This target is a recombinase domain-containing protein from Desulfobacteraceae bacterium IS3, and the sequence shown may be a single domain of it.

Target sequence: MTEKRTDILLDDIKNNLLKIKEYRDMGIPVRKLREYTLPIKNDLKEWILDQRSQNISYQKIEAKLHQEGVLTLSGKRKWDSRTICKIEKGKVLK

The site considered here is mostly helical, with one stretch between Leu17 and Lys41 and another from Arg82 to Lys86. Loop residues such as Pro29 and the run from Thr72 to Ser74 lie nearby. It is rich in arginine and lysine, with greasy residues such as Ile20, Val30 and Ile40 among them.

The binder is a nanobody, numbered sequentially along the chain as shown.

Starting nanobody: QVQLQESGGGLVQAGGSLRLSCAASGGTSSINIMAWFRQAPGKAREFAAGIYWSDGSTDYEDSVKGRFTISRDNAKNTMYLQMNSLKPEDTAVYYCAAGDYDFLDFTDDADDYDYWGKGTQVTVSS

Every structure and every verdict on binding below is computed; nothing has been measured, and whether any design really binds is unknown. The model cannot place the starting nanobody reliably on the target. Each mutant is compared with the template, meaning the best design so far.

### Mutant 1: D102E

Problem: Asp102 lies in CDR3 of the binder. What does D102E do, keeping the negative charge but lengthening the side chain?

Solution: By the model, this mutant is about as likely to bind as the template, which stays unchanged. Neither version has a reliable pose, so there are no contacts to explain the result, and it says little about position 102.

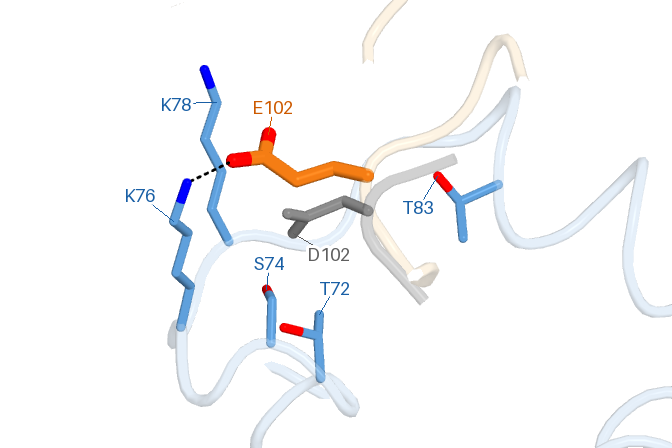
D102E in close-up, old side chain gray and new one orange, with target residues including Thr72, Ser74 and Thr83 in blue. In every panel, a dashed line is a polar contact in that particular model; some don't hold up in repeat predictions, and the text doesn't count them.

### Mutant 2: S30I

Problem: Ser30 sits in CDR1. How does S30I, a small polar residue exchanged for a larger greasy one, affect the prediction?

Solution: Predicted binding is essentially unchanged, and the template is kept. Again the model finds no dependable placement before or after, so the contacts cannot show whether Ile30 would suit the target.

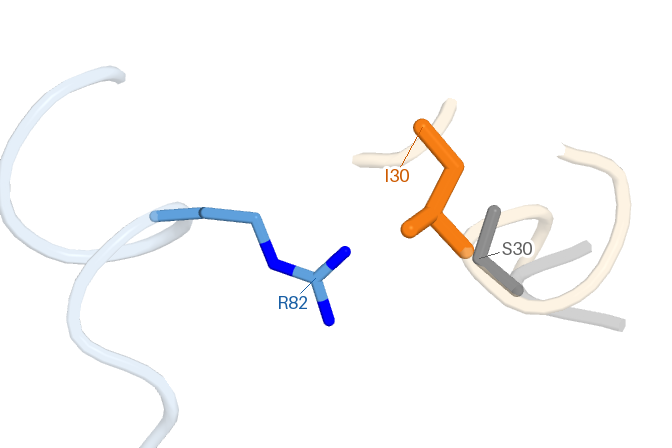
S30I in close-up, with the target's Arg82.

### Mutant 3: D105G + F106L

Problem: Two neighbours in CDR3 change together. Asp105 loses its charged side chain, and Phe106 gives way to a smaller greasy residue. What is the joint effect?

Solution: The pair is predicted to improve binding greatly, and both replacements enter the template. A pose now emerges, yet Gly105 makes no steady contact and Leu106 only grazes the target's Arg31. These contacts don't explain so large a gain, and the two replacements cannot be credited separately.

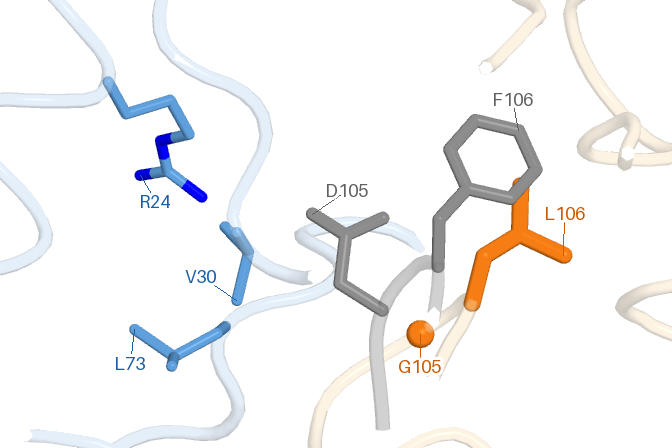
D105G + F106L in close-up, with the target's Arg24, Val30 and Leu73.

### Mutant 4: D59A

Problem: Asp59 belongs to CDR2. What follows from D59A, which trims the acidic side chain to a methyl group?

Solution: Affinity is expected to be sharply reduced, so the template keeps Asp59. There, Asp59 lies against the target's Pro29 and Arg31 and forms a salt bridge with Arg31. With Ala59 the model loses its reliable pose. The likely reason is that alanine has no charge to offer the arginine.

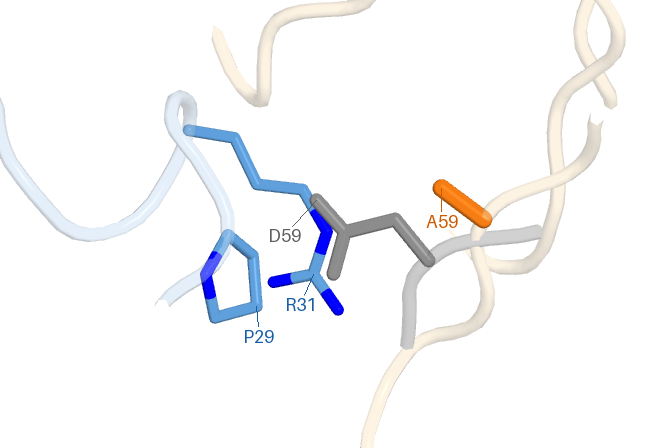
D59A in close-up, with the target's Pro29 and Arg31.

### Mutant 5: S54D

Problem: Ser54, also in CDR2, becomes acidic in S54D. Does a new negative charge help against a basic target?

Solution: The model sees no real difference, and the template stands. Ser54 has only a marginal contact with the target's Lys76, and Asp54 has no steady one. A backbone hydrogen bond from Asp102 to the target's Ser74 also disappears. Presumably a charge adds little where it finds no lasting partner.

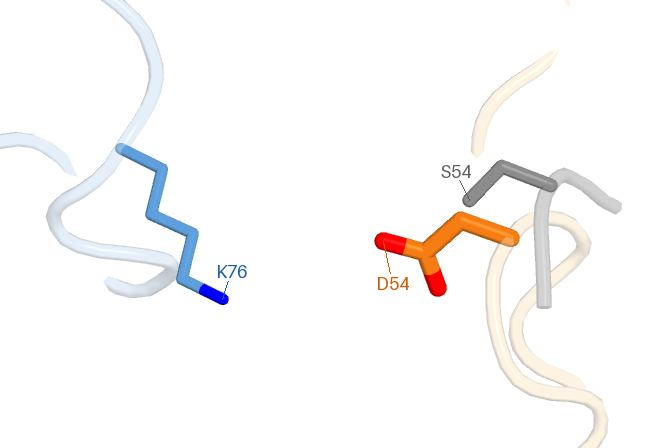
S54D in close-up, with the target's Lys76.

### Mutant 6: F103S

Problem: F103S puts a small polar residue in place of a large aromatic one in the middle of CDR3. Is that a gain or a loss?

Solution: This mutant is more likely to bind, by the model, and Ser103 joins the template. Phe103 had packed against the target's Ile40, Leu44, Thr72, Trp79 and Ile87, with a backbone-to-backbone hydrogen bond to Leu73. Ser103 gives up that packing and makes its backbone bond to Ser74 instead. The pose shifts: Leu106 gains a backbone bond with Arg31, while Asp62 loses a salt bridge with Lys32 and Tyr101 its packing on Lys86. The contact list doesn't account for the improvement; perhaps the smaller side chain permits a better overall placement.

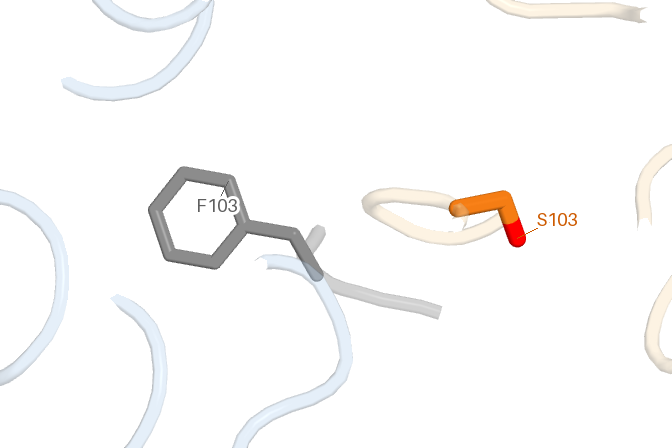
F103S in close-up, the old binder laid onto the new pose, with no target residue close enough to be drawn.

### Mutant 7: D102Q + L106P

Problem: Two CDR3 positions change at once. Asp102 becomes neutral glutamine, and Leu106 becomes proline. How does the pair fare?

Solution: Together they are predicted to impair binding severely, and neither is kept. In the template, Asp102 packs on the target's Thr83 and Leu106 shares a backbone-to-backbone hydrogen bond with Arg31. The mutant has no reliable pose. Proline's restricted backbone may be part of the cause, but the pair doesn't show which replacement does the harm.

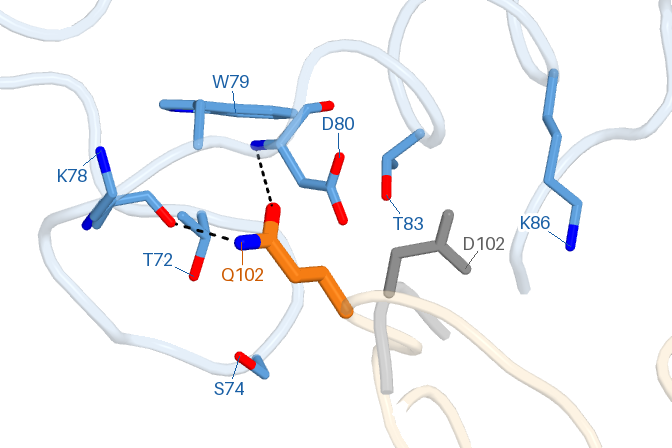
D102Q in close-up, with target residues including Thr72, Ser74, Thr83 and Lys86.

### Mutant 8: D112K

Problem: Asp112 lies late in CDR3. What happens when D112K reverses its charge?

Solution: The mutant is much less likely to bind, by the model, and Asp112 stays in the template. Its contact with the target's Lys41 is slight, but with Lys112 the reliable pose is gone. A plausible reason is that two positive charges repel where opposite ones had faced each other.

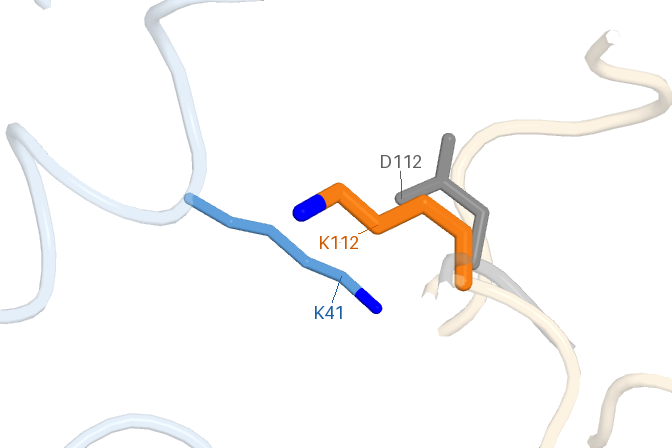
D112K in close-up, laid onto the earlier design's pose, with the target's Lys41.

### Mutant 9: L104F

Problem: Next to Ser103 in CDR3 is Leu104. What does L104F bring, exchanging one greasy side chain for a larger, aromatic one?

Solution: It is expected to enhance affinity, and Phe104 enters the template. Leu104 packs only on the target's Leu73. Phe104 reaches Leu17, Ile20, Val30, Thr37, Ile40, Lys41 and Leu73, and its backbone hydrogen-bonds to Arg24. Tyr101 also gains packing on Arg82, though Leu106 loses its backbone bond with Arg31. The larger ring probably fills a greasy patch that leucine leaves mostly uncovered.

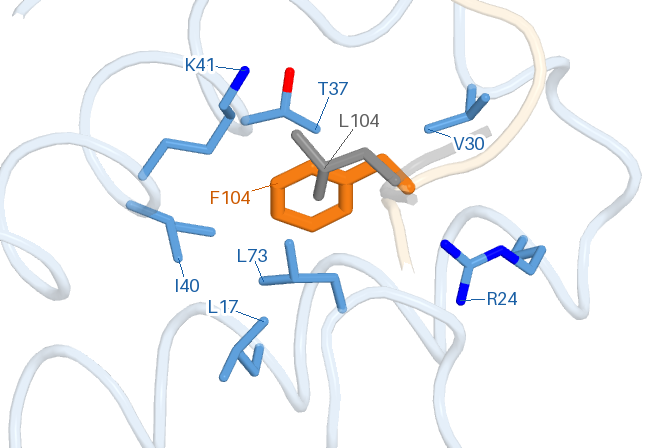
L104F in close-up, with target residues including Leu17, Val30, Ile40 and Leu73.

### Mutant 10: Y101D

Problem: Tyr101 is another CDR3 aromatic. Could Y101D do better by offering a negative charge to the basic surface?

Solution: No; binding is predicted to be strongly impaired, and Tyr101 remains. It packs on the target's Arg82 and Lys86. Asp101 does form a salt bridge with Lys86, and Asp100 gains one too, but the pose shifts. Asp102's side chain loses its hydrogen bonds to the backbone of Leu73 and Ser74, and Phe104 its packing on Leu17. The new charge apparently doesn't replace the broad aromatic surface.

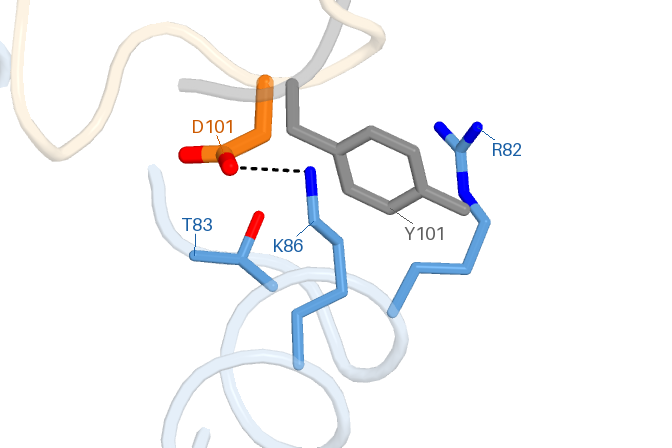
Y101D in close-up, with the target's Arg82, Thr83 and Lys86.

### Mutant 11: S103F

Problem: S103F restores the original phenylalanine, now beside Phe104 rather than Leu104. Does it fit in this new setting?

Solution: Affinity is expected to drop heavily, so Ser103 is retained. Phe103 regains packing on the target's Ile40, Leu44, Thr72 and Trp79, adds Leu73, and makes its backbone bond to Leu73 instead of Ser74. Yet the pose shifts, costing Tyr101 its packing on Arg82 and Asp102 its side-chain hydrogen bonds to the backbone of Leu73 and Ser74. The added greasy contact seems not to repay those losses.

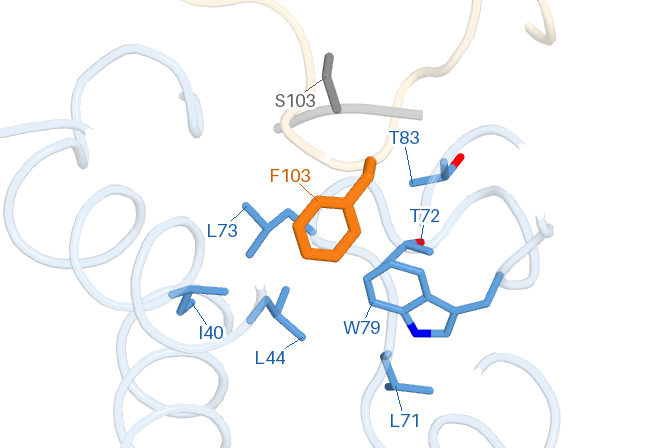
S103F in close-up, with target residues including Ile40, Leu44, Leu73 and Trp79.

### Mutant 12: S103T + L106A

Problem: Here Ser103 gains a methyl group, while Leu106 is cut back to alanine. What does the model make of the two together?

Solution: The mutant is far less likely to bind, by the model, and the template is unchanged. Thr103 keeps the backbone bond with the target's Ser74, but Ala106 loses leucine's light touch on Val30 and Arg31. The pose moves, and Asp108 loses its salt bridge with Arg31. Less greasy surface at 106 may matter, but the pair leaves the blame unassigned.

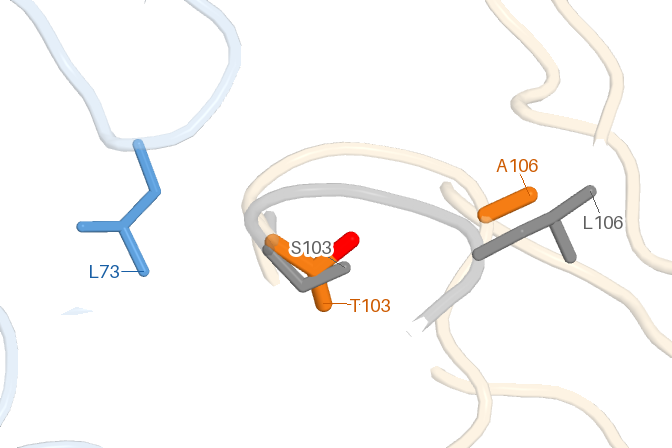
S103T + L106A in close-up, with the target's Leu73.

### Mutant 13: G105Q

Problem: Gly105 has no side chain. What if G105Q gives this CDR3 position a long polar one?

Solution: Binding is predicted to suffer badly, and Gly105 stays. The glycine has only a faint contact with the target's Val30, and the glutamine mutant has no reliable pose. So small a contact doesn't explain the fall; the extra bulk may be hard to accommodate.

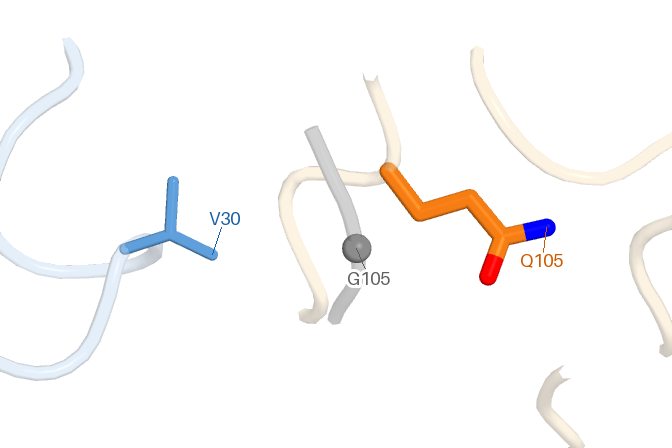
G105Q in close-up, laid onto the earlier design's pose, with the target's Val30.

### Mutant 14: D102K + S103T

Problem: D102K reverses a charge, and S103T adds a methyl group beside it. How do they perform jointly?

Solution: They are expected to reduce affinity, though less drastically than many mutants, and the template holds. Asp102 hydrogen-bonds to the target's Thr72 and Ser74 and to the backbone of Leu73 and Ser74. Lys102 loses these, keeps its packing on Thr83 and gains a salt bridge with Asp80. Thr103 preserves the backbone bond to Ser74. The lost hydrogen bonds offer a likely reason, but the replacements are not separated.

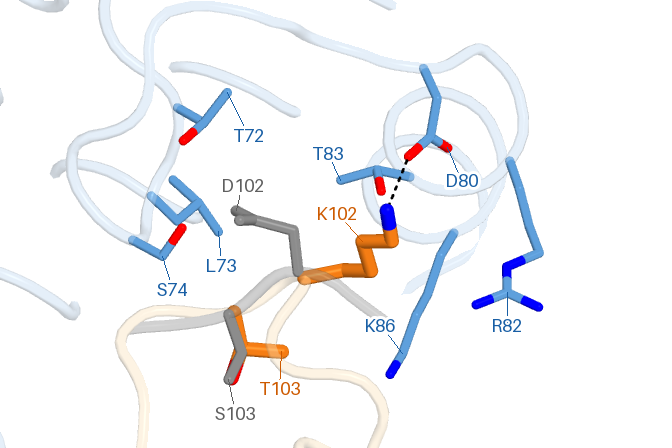
D102K + S103T in close-up, with target residues including Thr72, Leu73, Ser74 and Asp80.

### Mutant 15: L106T

Problem: L106T tests position 106 alone, replacing a greasy side chain with a smaller, more polar one. Does the model accept it?

Solution: It does not: binding is predicted to be much impaired, and Leu106 stays. Leucine lightly touches the target's Val30 and Arg31; threonine brushes Arg34 and Lys41. The pose shifts, Ser103 loses its backbone bond with Ser74, and Phe104 exchanges Ile20 for Ile87. Threonine's polarity probably suits this place less well.

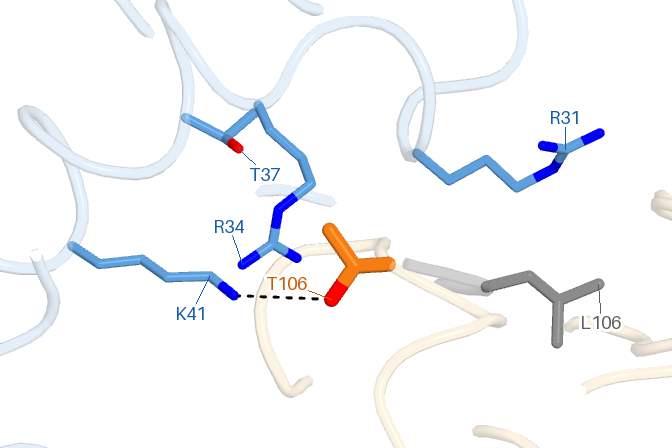
L106T in close-up, with the target's Arg31, Arg34, Thr37 and Lys41.

### Mutant 16: D112Y

Problem: D112Y replaces the acid at 112 with a neutral aromatic. Can a ring serve in its place?

Solution: By the model, this mutant is far less likely to bind, and Asp112 is kept. In the current template it forms a salt bridge with the target's Lys41; with Tyr112 the reliable pose vanishes. As with lysine here, the missing negative charge is a reasonable explanation.

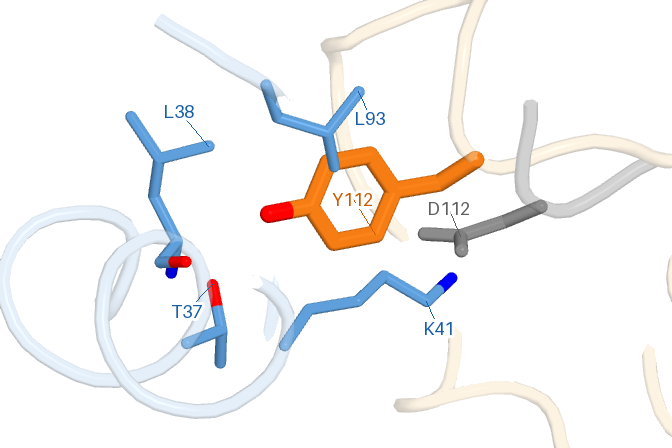
D112Y in close-up, with the target's Thr37, Leu38, Lys41 and Leu93.

### Mutant 17: D59N

Problem: Asparagine is nearly the same size as aspartate but uncharged. What does D59N reveal about Asp59?

Solution: Affinity is expected to fall steeply, and the template keeps its aspartate. The salt bridge with the target's Arg31 is lost along with the reliable pose. Since size hardly changes, the charge itself is probably what counts.

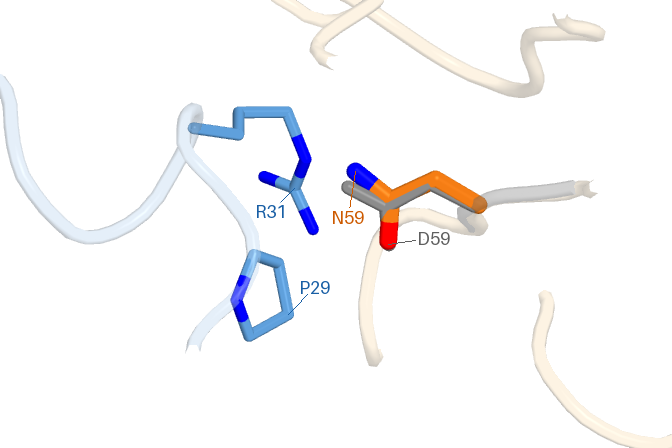
D59N in close-up, laid onto the earlier design's pose, with the target's Pro29 and Arg31.

### The best design and what the target wants

The best design is the template after L104F, carrying D105G, F106L, F103S and L104F. It is predicted to bind far better than the start, in a confidently modelled pose.

Final nanobody: QVQLQESGGGLVQAGGSLRLSCAASGGTSSINIMAWFRQAPGKAREFAAGIYWSDGSTDYEDSVKGRFTISRDNAKNTMYLQMNSLKPEDTAVYYCAAGDYDSFGLTDDADDYDYWGKGTQVTVSS

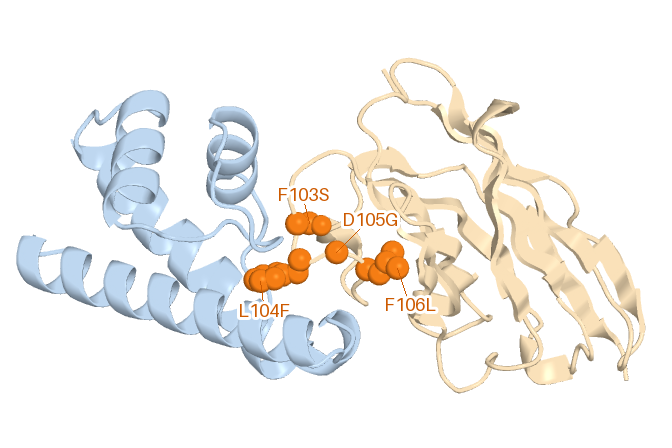
The whole final complex, target pale blue and binder pale orange, with the side chains that differ from the start as orange spheres.

The predictions favor a binder that meets this basic surface with well-placed acids. Asp59 opposite the target's Arg31 and Asp112 opposite Lys41 both appear to need their negative charge: the model tolerates no replacement tried at either. Asp62, Asp108, Asp109 and Asp114 also form salt bridges, with Lys32, Arg31, Arg34 and Lys86, but were never varied. Acid is no cure-all, since it gains nothing at 54 and does harm at 101.

CDR3 supplies the rest. Position 104 favors a large aromatic to cover the greasy patch around Ile20, Val30 and Ile40, and Tyr101 should stay aromatic over Arg82 and Lys86. Position 103 favors small serine over phenylalanine; threonine was tried only in company. Asp102 looks valuable for its hydrogen bonds around Ser74, though the evidence comes from paired replacements; glutamate, tried alone before any pose existed, settles nothing. Gly105 is best left without a side chain, and Leu106 greasy: threonine fails there alone, while alanine and proline were tried only in failing pairs.

What to avoid, then, is removing or reversing the charge at 59 or 112, putting a bulky side chain at 103 or 105, and judging a replacement by its new contacts alone, because a shifted pose can cost more than they bring.